The target is thymidylate kinase, an enzyme that phosphorylates thymidine monophosphate on the way to DNA synthesis. Its site combines exposed aromatic side chains with charged residues on neighbouring helices and loops. All structures and effects on binding here are a model's predictions, plausible but unmeasured.

Target sequence: MESLGKLIFFCGKMGAGKTTQSKLIAANQRAVRISEDEWLAAHYPNQIQSFEDYIKFSTLIKPFIKSHVQSLLTVGVDVVMDFPANTVRQRSWFSSLCSEVQCAHELYYLDVPDEVCLVQIGKRRVEQPERAHFDTEEVFHHVTQCFEEPTDDEGLNIVRV

The starting design is an 88-residue minibinder: MKTEDEILAELASEIDKNLGDKDKIKKILDDFLEKYKDTDAAKAIKIMKKNLEFVSKNPEEAKDFAGDLDSPIAAKLASIIKMPKIFL

Predicted structure:
Amino acid sequence: MESLGKLIFFCGKMGAGKTTQSKLIAANQRAVRISEDEWLAAHYPNQIQSFEDYIKFSTLIKPFIKSHVQSLLTVGVDVVMDFPANTVRQRSWFSSLCSEVQCAHELYYLDVPDEVCLVQIGKRRVEQPERAHFDTEEVFHHVTQCFEEPTDDEGLNIVRV
Amino acid sequence: MKTEDEILAELASEIDKNLGDKDKIKKILDDFLEKYKDTDAAKAIKIMKKNLEFVSKNPEEAKDFAGDLDSPIAAKLASIIKMPKIFL
């Protein structure tokens, strides 16, 4: 008897490959993949013009995404969430989502060495020139200071990859 | 007359010299905004200033966002805000 789906979500440094992994895992496990970026783009076309806009609309959409995900989990569908989870605060949202419906979860920690992340960022900068100001070594090192490595204190089922 | 791109390139050079000093970056943005008011560059500078103020007032939210700069929305936002380094 396992009638509940499992929630799968991801953390990892900039350039670690979270989106690629989310697609691979969703395909392998026949899970429904939900991407924050895709939902924001669909619901708020041309409305995100600042950090404040992004945070505002991400916050507004989350209750609806949560309700949808919990419905999927309750009917036994696995859900892969390509969502921000690099801080303890962000991961607590997923923890609460799971505990409310008593579903299992896995946090994939993409523990990729800094050198590899930087190579992947460099490739992305070439492939996506509009990211050239973001996809730099300077930005990587600064945002890495904001990365909060998941720890056992959070009570999460961590799959280190 | 300088173009928007030339003005923003000049601004980027000044910001690079002062990374990590938000007070100095704020002054640089104010100086450029006054020097180049009534230009398309001024519109971009106002957006940069709004974002710097948001980060200063909302450090936890800024930290949360910084952790997900991989996303396609981050790429689009980067092209809109012109100088993502001011968030750092």
């Amino acid at each position: 008897m396992e009638s509940l789906g499992k929630l799968i979500f991801f953390c990892g440094k900039m350039g670690a490959g979270k989106t690629t992994q989310s697609k691979l895992i969703a395909a392998n496990q026949r899970a429904v993949r939900i991407s924050e970026d895709e939902w924001l783009a669909a619901h708020y076309p041309n409305q995100i013009q600042s950090f404040e806009d992004y945070i505002k609309f991400s916050t507004l959409i989350k209750p609806f995404i949560k309700s949808h995900v919990q419905s999927l989990l309750t009917v036994g569908v696995d859900v892969v969430m390509d969502f921000p989870a690099n801080t303890v605060r962000q991961r607590s949202w997923f923890s609460s989502l799971c505990s409310e419906v008593q579903c299992a979860h896995e946090l994939y920690y993409l523990d990729v060495p800094d050198e590899v992340c930087l190579v992947q960022i460099g490739k992305r900068r070439v492939e996506q020139p509009e990211r050239a100001h973001f996809d730099t070594e300077e930005v990587f090192h600064h945002v890495t200071q904001c990365f909060e490595e998941p720890t056992d204190d959070e009570g999460l089922n961590i799959v280190r990859v | 007359m300088k173009t928007e791109d030339e003005i923003l390139a000049e601004l980027a050079s000044e910001i690079d010299k002062n990374l990590g000093d938000k007070d100095k970056i704020k002054k640089i943005l104010d100086d450029f905004l006054e020097k180049y008011k009534d230009t398309d560059a001024a519109k971009a500078i106002k957006i940069m200033k709004k974002n710097l103020e948001f980060v200063s007032k909302n450090p936890e939210e800024a930290k949360d966002f910084a952790g997900d700069l991989d996303s396609p929305i981050a790429a689009k936002l980067a092209s809109i805000i012109k100088m993502p380094k001011i968030f750092l």

Binder helices 3, 4 and 5 and the adjoining loops face the target's Phe51 and Tyr54, its basic Lys18, Arg89 and Arg124, and a stretch from His133 to Glu148. Each variant is made from the working design, the best so far, and compared with it. Substitutions are always in the binder.

Variant 1 combines A66F, A74Q and K85L. Binder Ala66 packs against target Val143 and Cys146, Ala74 grazes Arg131 and Phe134, and Lys85 forms a salt bridge with Glu138. Computed binding goes up, and this becomes the working design. The new Gln74 hydrogen-bonds to target Tyr54, Leu85 lies against Glu138 and His142, and Phe66 makes only light contact. Added packing and a hydrogen bond may outweigh the lost charge pair, though credit cannot be divided.

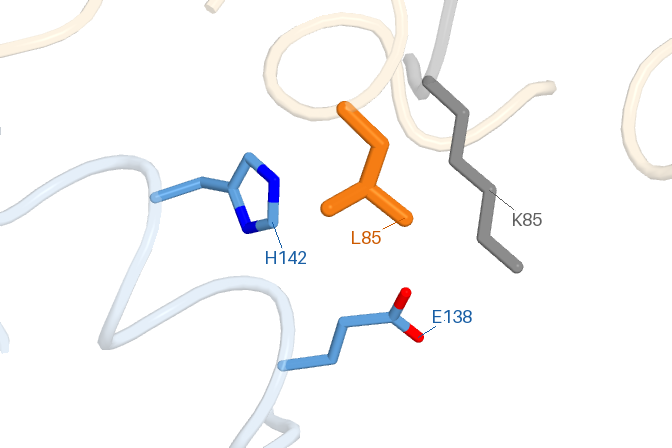
K85L beside target Glu138 and His142, with the old binder laid onto the new pose, the old side chain gray, the new one orange and target residues blue. Only one of the repeated predictions is pictured each time, with dashes for its possible hydrogen bonds; the text counts only contacts that most of the models share.

Variant 2 makes V55W, L69E and D70K. Binder Val55 rests on target Phe51, Leu69 on Phe134 and Val143, and Asp70 pairs with Lys18 and Arg124. Computed binding goes down sharply. The model cannot place the binder reliably, so new contacts are unknown. Lysine facing positive charges and glutamate on a nonpolar patch are both plausible causes.

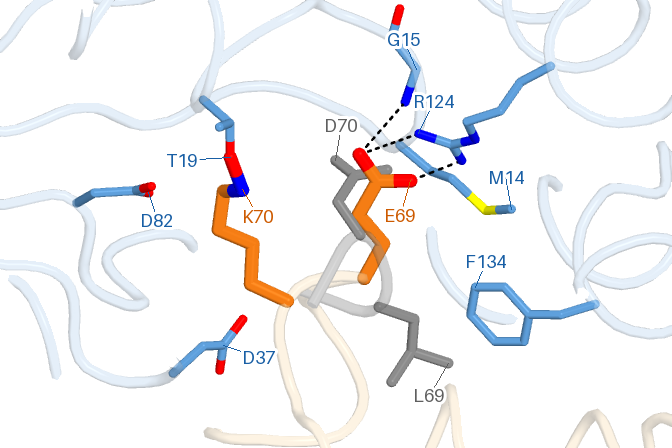
L69E and D70K, with target Met14, Gly15, Asp37, Arg124 and Phe134.

Next come F54I, V55I and K63L. Binder Phe54 covers target Phe51, Glu52 and Ile55, Val55 touches Phe51, and Lys63 is salt-bridged to Glu148. Computed binding goes far down. The isoleucine at 54 no longer reaches target Ile55, and Leu63 meets Thr87 and Cys146 without a charge to offer. Reduced coverage and the missing salt bridge probably both matter.

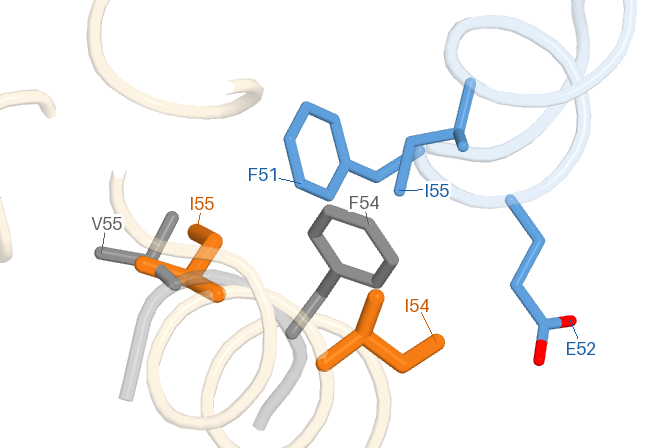
F54I and V55I near target Phe51, Glu52 and Ile55.

Variant 4 carries I47A, D64M and F66L. Binder Ile47 touches target Ser50, and Phe66 brushes Val143 and Cys146. Asp64 hydrogen-bonds to Thr87 and pairs with Arg89. The result is a large drop in computed binding. Ala47 loses contact and Leu66 stays peripheral. Met64 lies against target Arg89 and Gln90 but cannot replace a carboxylate's polar bonds, a likely cost.

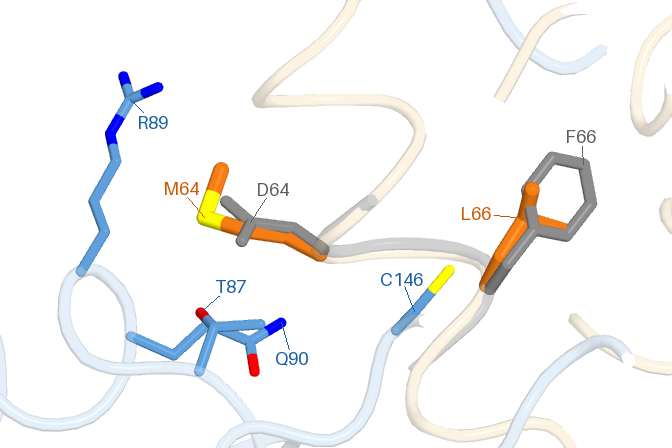
D64M and F66L, with target Thr87, Arg89, Gln90 and Cys146.

L69Y, D70G and L85A form variant 5. Binder Leu69 sits on target Phe134 and Val143, Asp70 bonds to Lys18, Arg124 and the Gly15 backbone, and Leu85 meets Glu138 and His142. Computed binding goes down. Tyr69 adds contact with target Val139, but Gly70 offers only a backbone bond to Arg131, and Ala85 hardly reaches His142. The extra packing apparently cannot repay what the removed side chains supplied.

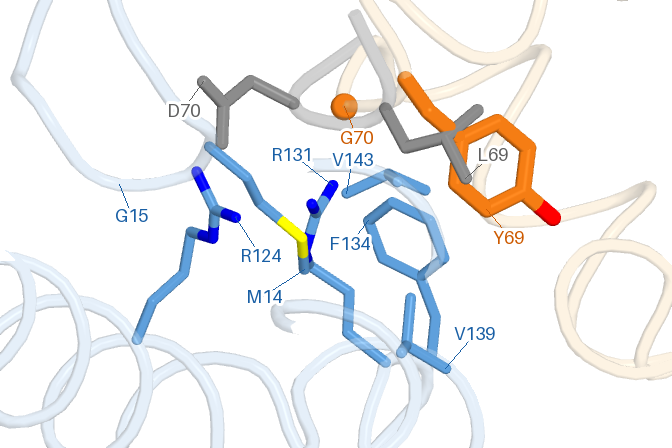
L69Y and D70G among target Met14, Gly15, Arg124, Arg131, Phe134, Val139 and Val143.

Variant 6 introduces D70A, L85F and L88Y. Binder Asp70 engages target Lys18 and Arg124, Leu85 lies on Glu138 and His142, and Leu88 spans His142, Val143 and Cys146. Here computed binding goes down. Ala70 forms no salt bridge, Phe85 only skims the surface, and Tyr88 keeps just target Cys146. Besides the lost charge, the rigid rings may fit this helix less well than leucines.

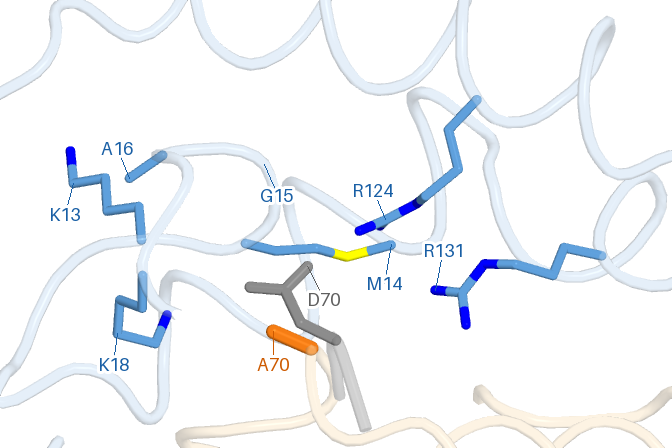
D70A beside target Lys13 to Ala16, Lys18, Arg124 and Arg131.

In variant 7 the substitutions are F54Y and Q74W. Binder Phe54 contacts target Phe51, Glu52 and Ile55, while Gln74 hydrogen-bonds to target Tyr54. Computed binding goes down. The new tyrosine keeps the same neighbours, and Trp74 packs against target Phe51 and Tyr54 without the hydrogen bond. That loss may contribute, as may a broken salt bridge between binder Glu61 and target Arg89.

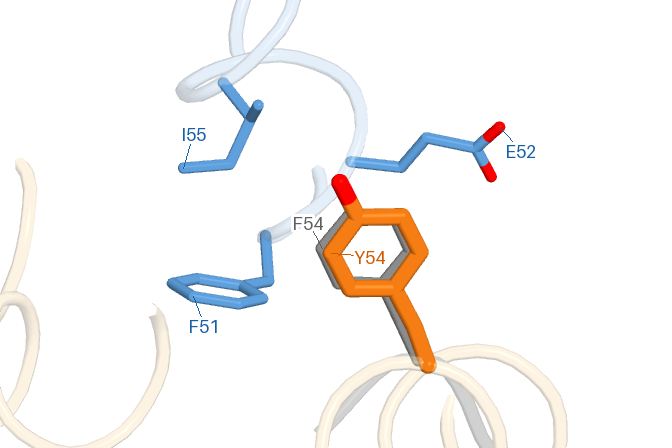
F54Y against target Phe51, Glu52 and Ile55.

Variant 8 pairs I47G with D68S. Binder Ile47 leans on target Ser50, and Asp68 pairs with Lys18 while touching Pro84. With these, computed binding goes down. Gly47 leaves the interface and may loosen its helix. Ser68 hydrogen-bonds to target Gln90, presumably a poor exchange for a salt bridge.

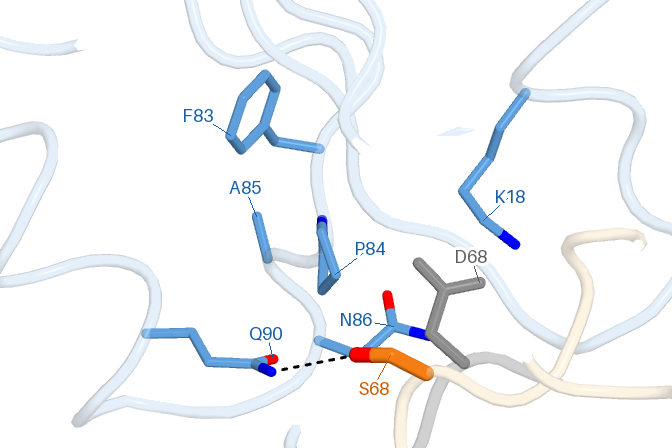
D68S with target Lys18, Phe83 to Asn86 and Gln90.

Variant 9 makes A75G and I81S, both in helix 5. Binder Ala75 touches target Phe134, and Ile81 has no lasting contact. Computed binding goes up, so both substitutions enter the working design. Gly75 only grazes Phe134 and Ser81 remains off the interface. The contacts do not explain the gain.

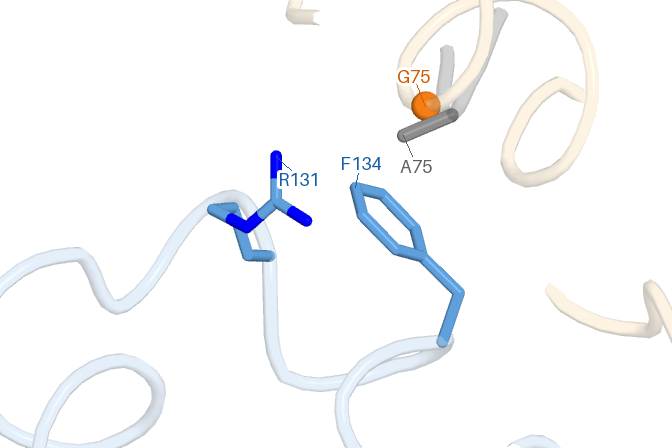
A75G near target Arg131 and Phe134.

Variant 10 brings S13E, G67A and K82R. Binder Ser13 is away from the target, the Gly67 backbone hydrogen-bonds to target Asn86, and Lys82 rests on His133. Computed binding goes up, and all three are carried forward. Ala67 keeps the backbone bond and adds packing on target Cys146, Arg82 stays on His133, and Glu13 makes no steady contact. Alanine may fill a small gap and stabilize helix 4, but its effect is not isolated.

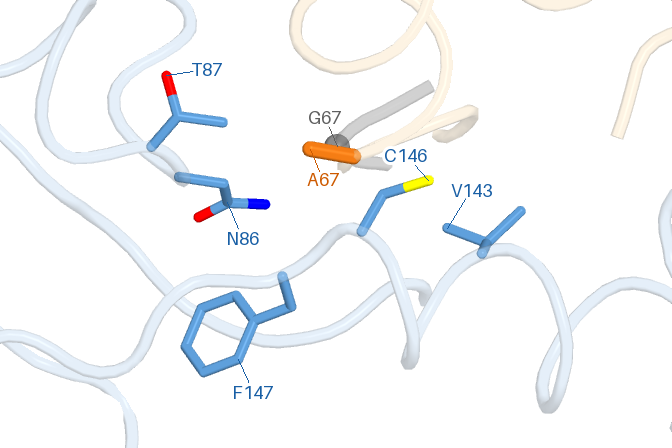
G67A beside target Asn86, Thr87, Val143, Cys146 and Phe147.

D68R, L77N and A78N follow. Binder Asp68 pairs with target Lys18, Leu77 lies across Ile48 to Phe51 and Tyr54, and Ala78 just reaches Phe51. Computed binding goes down steeply. Arg68 finds salt bridges with target Glu36 and Asp37, but the asparagines make only glancing contact. New charge pairs seem unable to offset losing the Lys18 pairing and the leucine's broad hydrophobic cover.

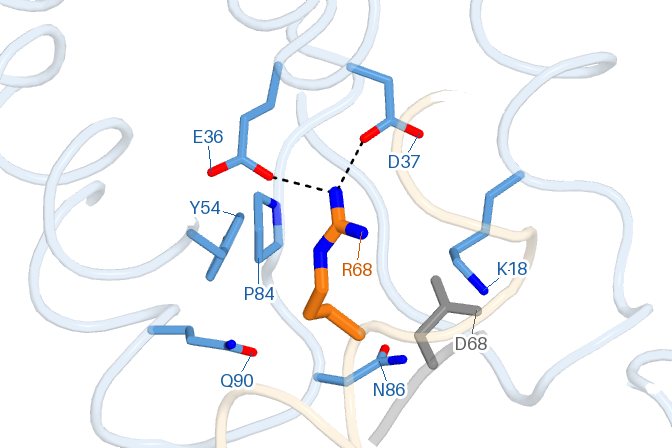
D68R with target Lys18, Glu36, Asp37, Tyr54, Pro84, Asn86 and Gln90.

Variant 12 contains A42I, I47L and P72G. Binder Ala42 has no steady contact, Ile47 now brushes target Gln49, and Pro72 sits on Asp37. Computed binding goes down. Ile42 stays off the interface, Leu47 touches target Ser50, and Gly72 largely lets go of Asp37. Replacing rigid proline may loosen the start of helix 5, consistent with binder Ile73 losing target Leu40.

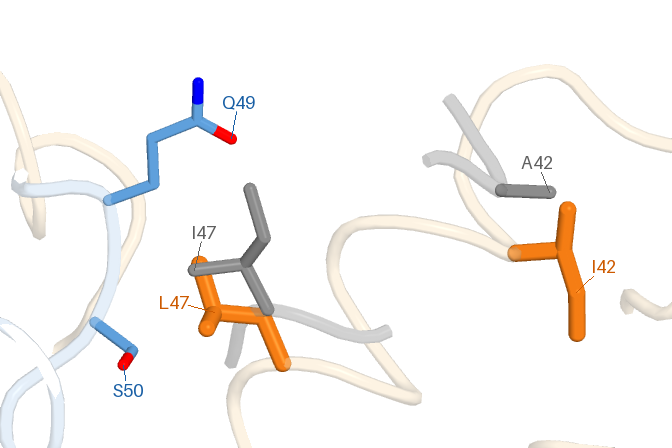
I47L and A42I, with target Gln49 and Ser50.

Variant 13 combines F54L, F65Y and F66M. All three binder phenylalanines now contact target Phe51, with Phe54 also on Glu52 and Ile55, and Phe65 on Tyr54. Computed binding goes down by a wide margin. Leu54 retains only target Ile55, Tyr65 hydrogen-bonds to Ser58, and Met66 meets Cys146. None still touches Phe51, suggesting that enclosing this ring is worth more than the new hydrogen bond.

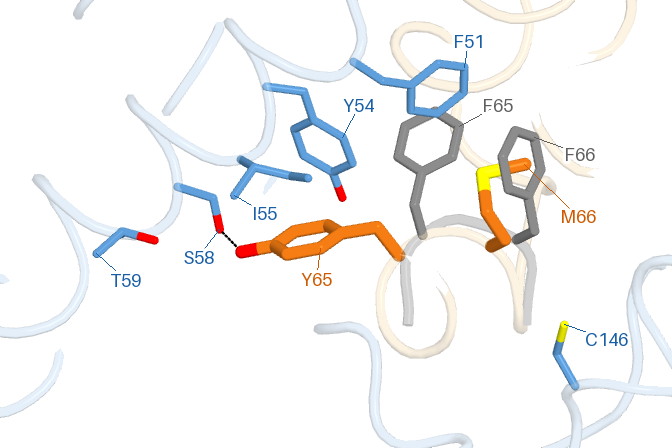
F65Y and F66M among target Phe51, Tyr54, Ile55, Ser58, Thr59 and Cys146.

The substitutions in variant 14 are D64R, S71A and K76R. Binder Asp64 bonds to target Thr87, Arg89 and Gln90, Ser71 touches Asp37, and Lys76 skims Phe134. Computed binding goes a long way down. Ala71 keeps its contact and Arg76 hydrogen-bonds to the target's Ile48 backbone. Arg64 puts positive charge beside target Arg89, and that repulsion is the likeliest cause.

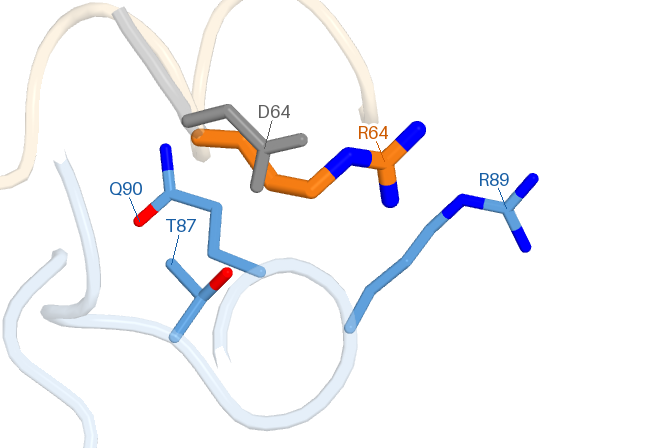
D64R facing target Thr87, Arg89 and Gln90.

Variant 15 joins D68S to S79M. Binder Asp68 is paired with target Lys18, and Ser79 touches Phe134. Computed binding goes down markedly. Ser68 now hydrogen-bonds to Lys18, while Met79 spreads over target His133 and Phe134. As in variant 8, a neutral serine seems an inadequate stand-in for aspartate, though methionine may account for the larger drop.

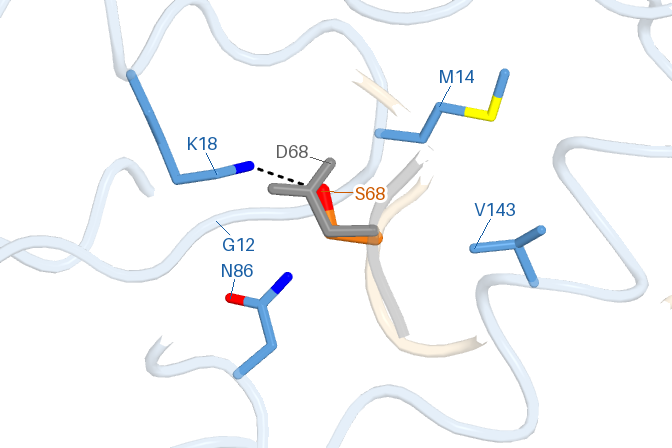
D68S with target Gly12, Met14, Lys18, Asn86 and Val143.

Variant 16 makes G75A and K76R. Binder Gly75 and Lys76 each lie at the edge of target Phe134. Computed binding holds about level, and the working design is unchanged. Ala75 regains its packing on Phe134, and Arg76 again bonds to the target's Ile48 backbone. Unless their effects cancel, neither matters much, which hints that I81S contributed to the gain in variant 9.

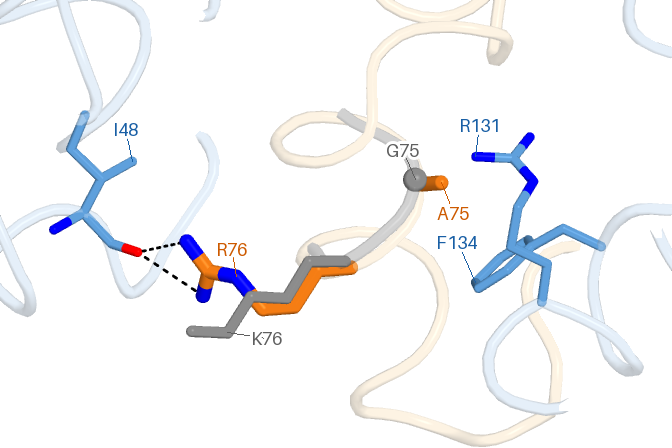
G75A and K76R near target Ile48, Arg131 and Phe134.

N51L, D64S and A67M make up variant 17. Binder Asn51 hydrogen-bonds to the target's Phe51 backbone, Asp64 engages Thr87 and Arg89, and Ala67 sits against Cys146. Computed binding goes down drastically. No dependable arrangement of the complex emerges. Leucine cannot make the asparagine's bond, serine lacks the charge, and methionine may be too large, so any could be responsible.

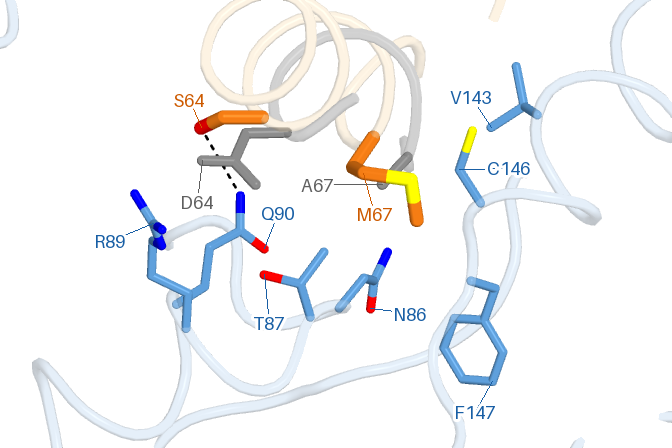
A67M and D64S, with target Asn86, Thr87, Arg89, Gln90, Val143, Cys146 and Phe147.

Variant 18 uses N51E, F54Y and L85V. Binder Asn51 contacts target Ser50 and Phe51, Phe54 covers Phe51, Glu52 and Ile55, and Leu85 spans Glu138, Val139 and His142. Computed binding goes down. Glu51 preserves the bond to the target backbone, but the tyrosine loses target Ile55 and Val85 reaches only Val139. Thinner packing on both patches is a reasonable explanation.

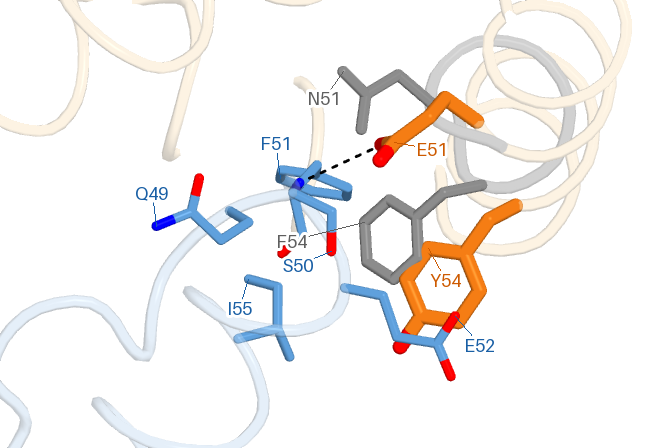
N51E and F54Y beside target Gln49, Ser50, Phe51, Glu52 and Ile55.

The best design overall is variant 10, carrying S13E, A66F, G67A, A74Q, A75G, I81S, K82R and K85L. Its computed binding is far above that of the start, and its interface is predicted with confidence.

Final sequence: MKTEDEILAELAEEIDKNLGDKDKIKKILDDFLEKYKDTDAAKAIKIMKKNLEFVSKNPEEAKDFFADLDSPIQGKLASISRMPLIFL

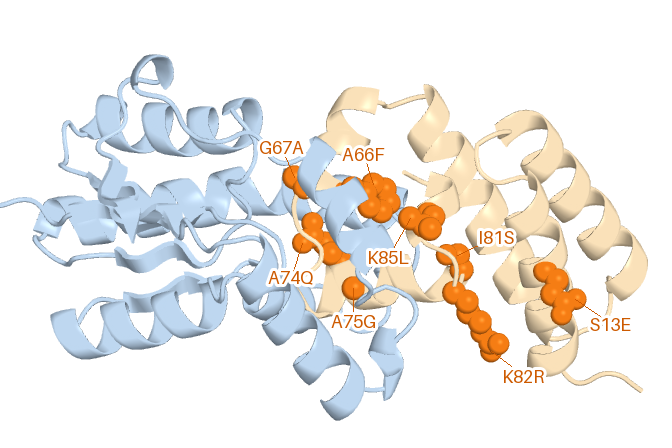
The final complex, with the target pale blue, the binder pale orange and side chains that differ from the start as orange spheres.

The predictions favor a binder that surrounds target Phe51 and Tyr54 with hydrophobic side chains: phenylalanines at binder positions 54, 65 and 66 and leucine at 77, supported by the hydrogen-bonding Asn51 and by Gln74. They also favor aspartates at 64, facing target Arg89, at 68, facing Lys18, and at 70, facing Lys18 and Arg124. Every variant that neutralizes or reverses one of these charges lowers computed binding, although always alongside other substitutions.

Leucines at binder positions 69, 85 and 88 suit the target surface around Val139, His142 and Val143. The favored design also has a small alanine at 67, proline at 72 and lysine at 63 opposite target Glu148, while position 75 appears to accept glycine or alanine. The predictions argue against positive charge beside the target's basic residues, against shrinking Leu85 or enlarging it to a ring, and against trading the packing on target Phe51 for new polar contacts.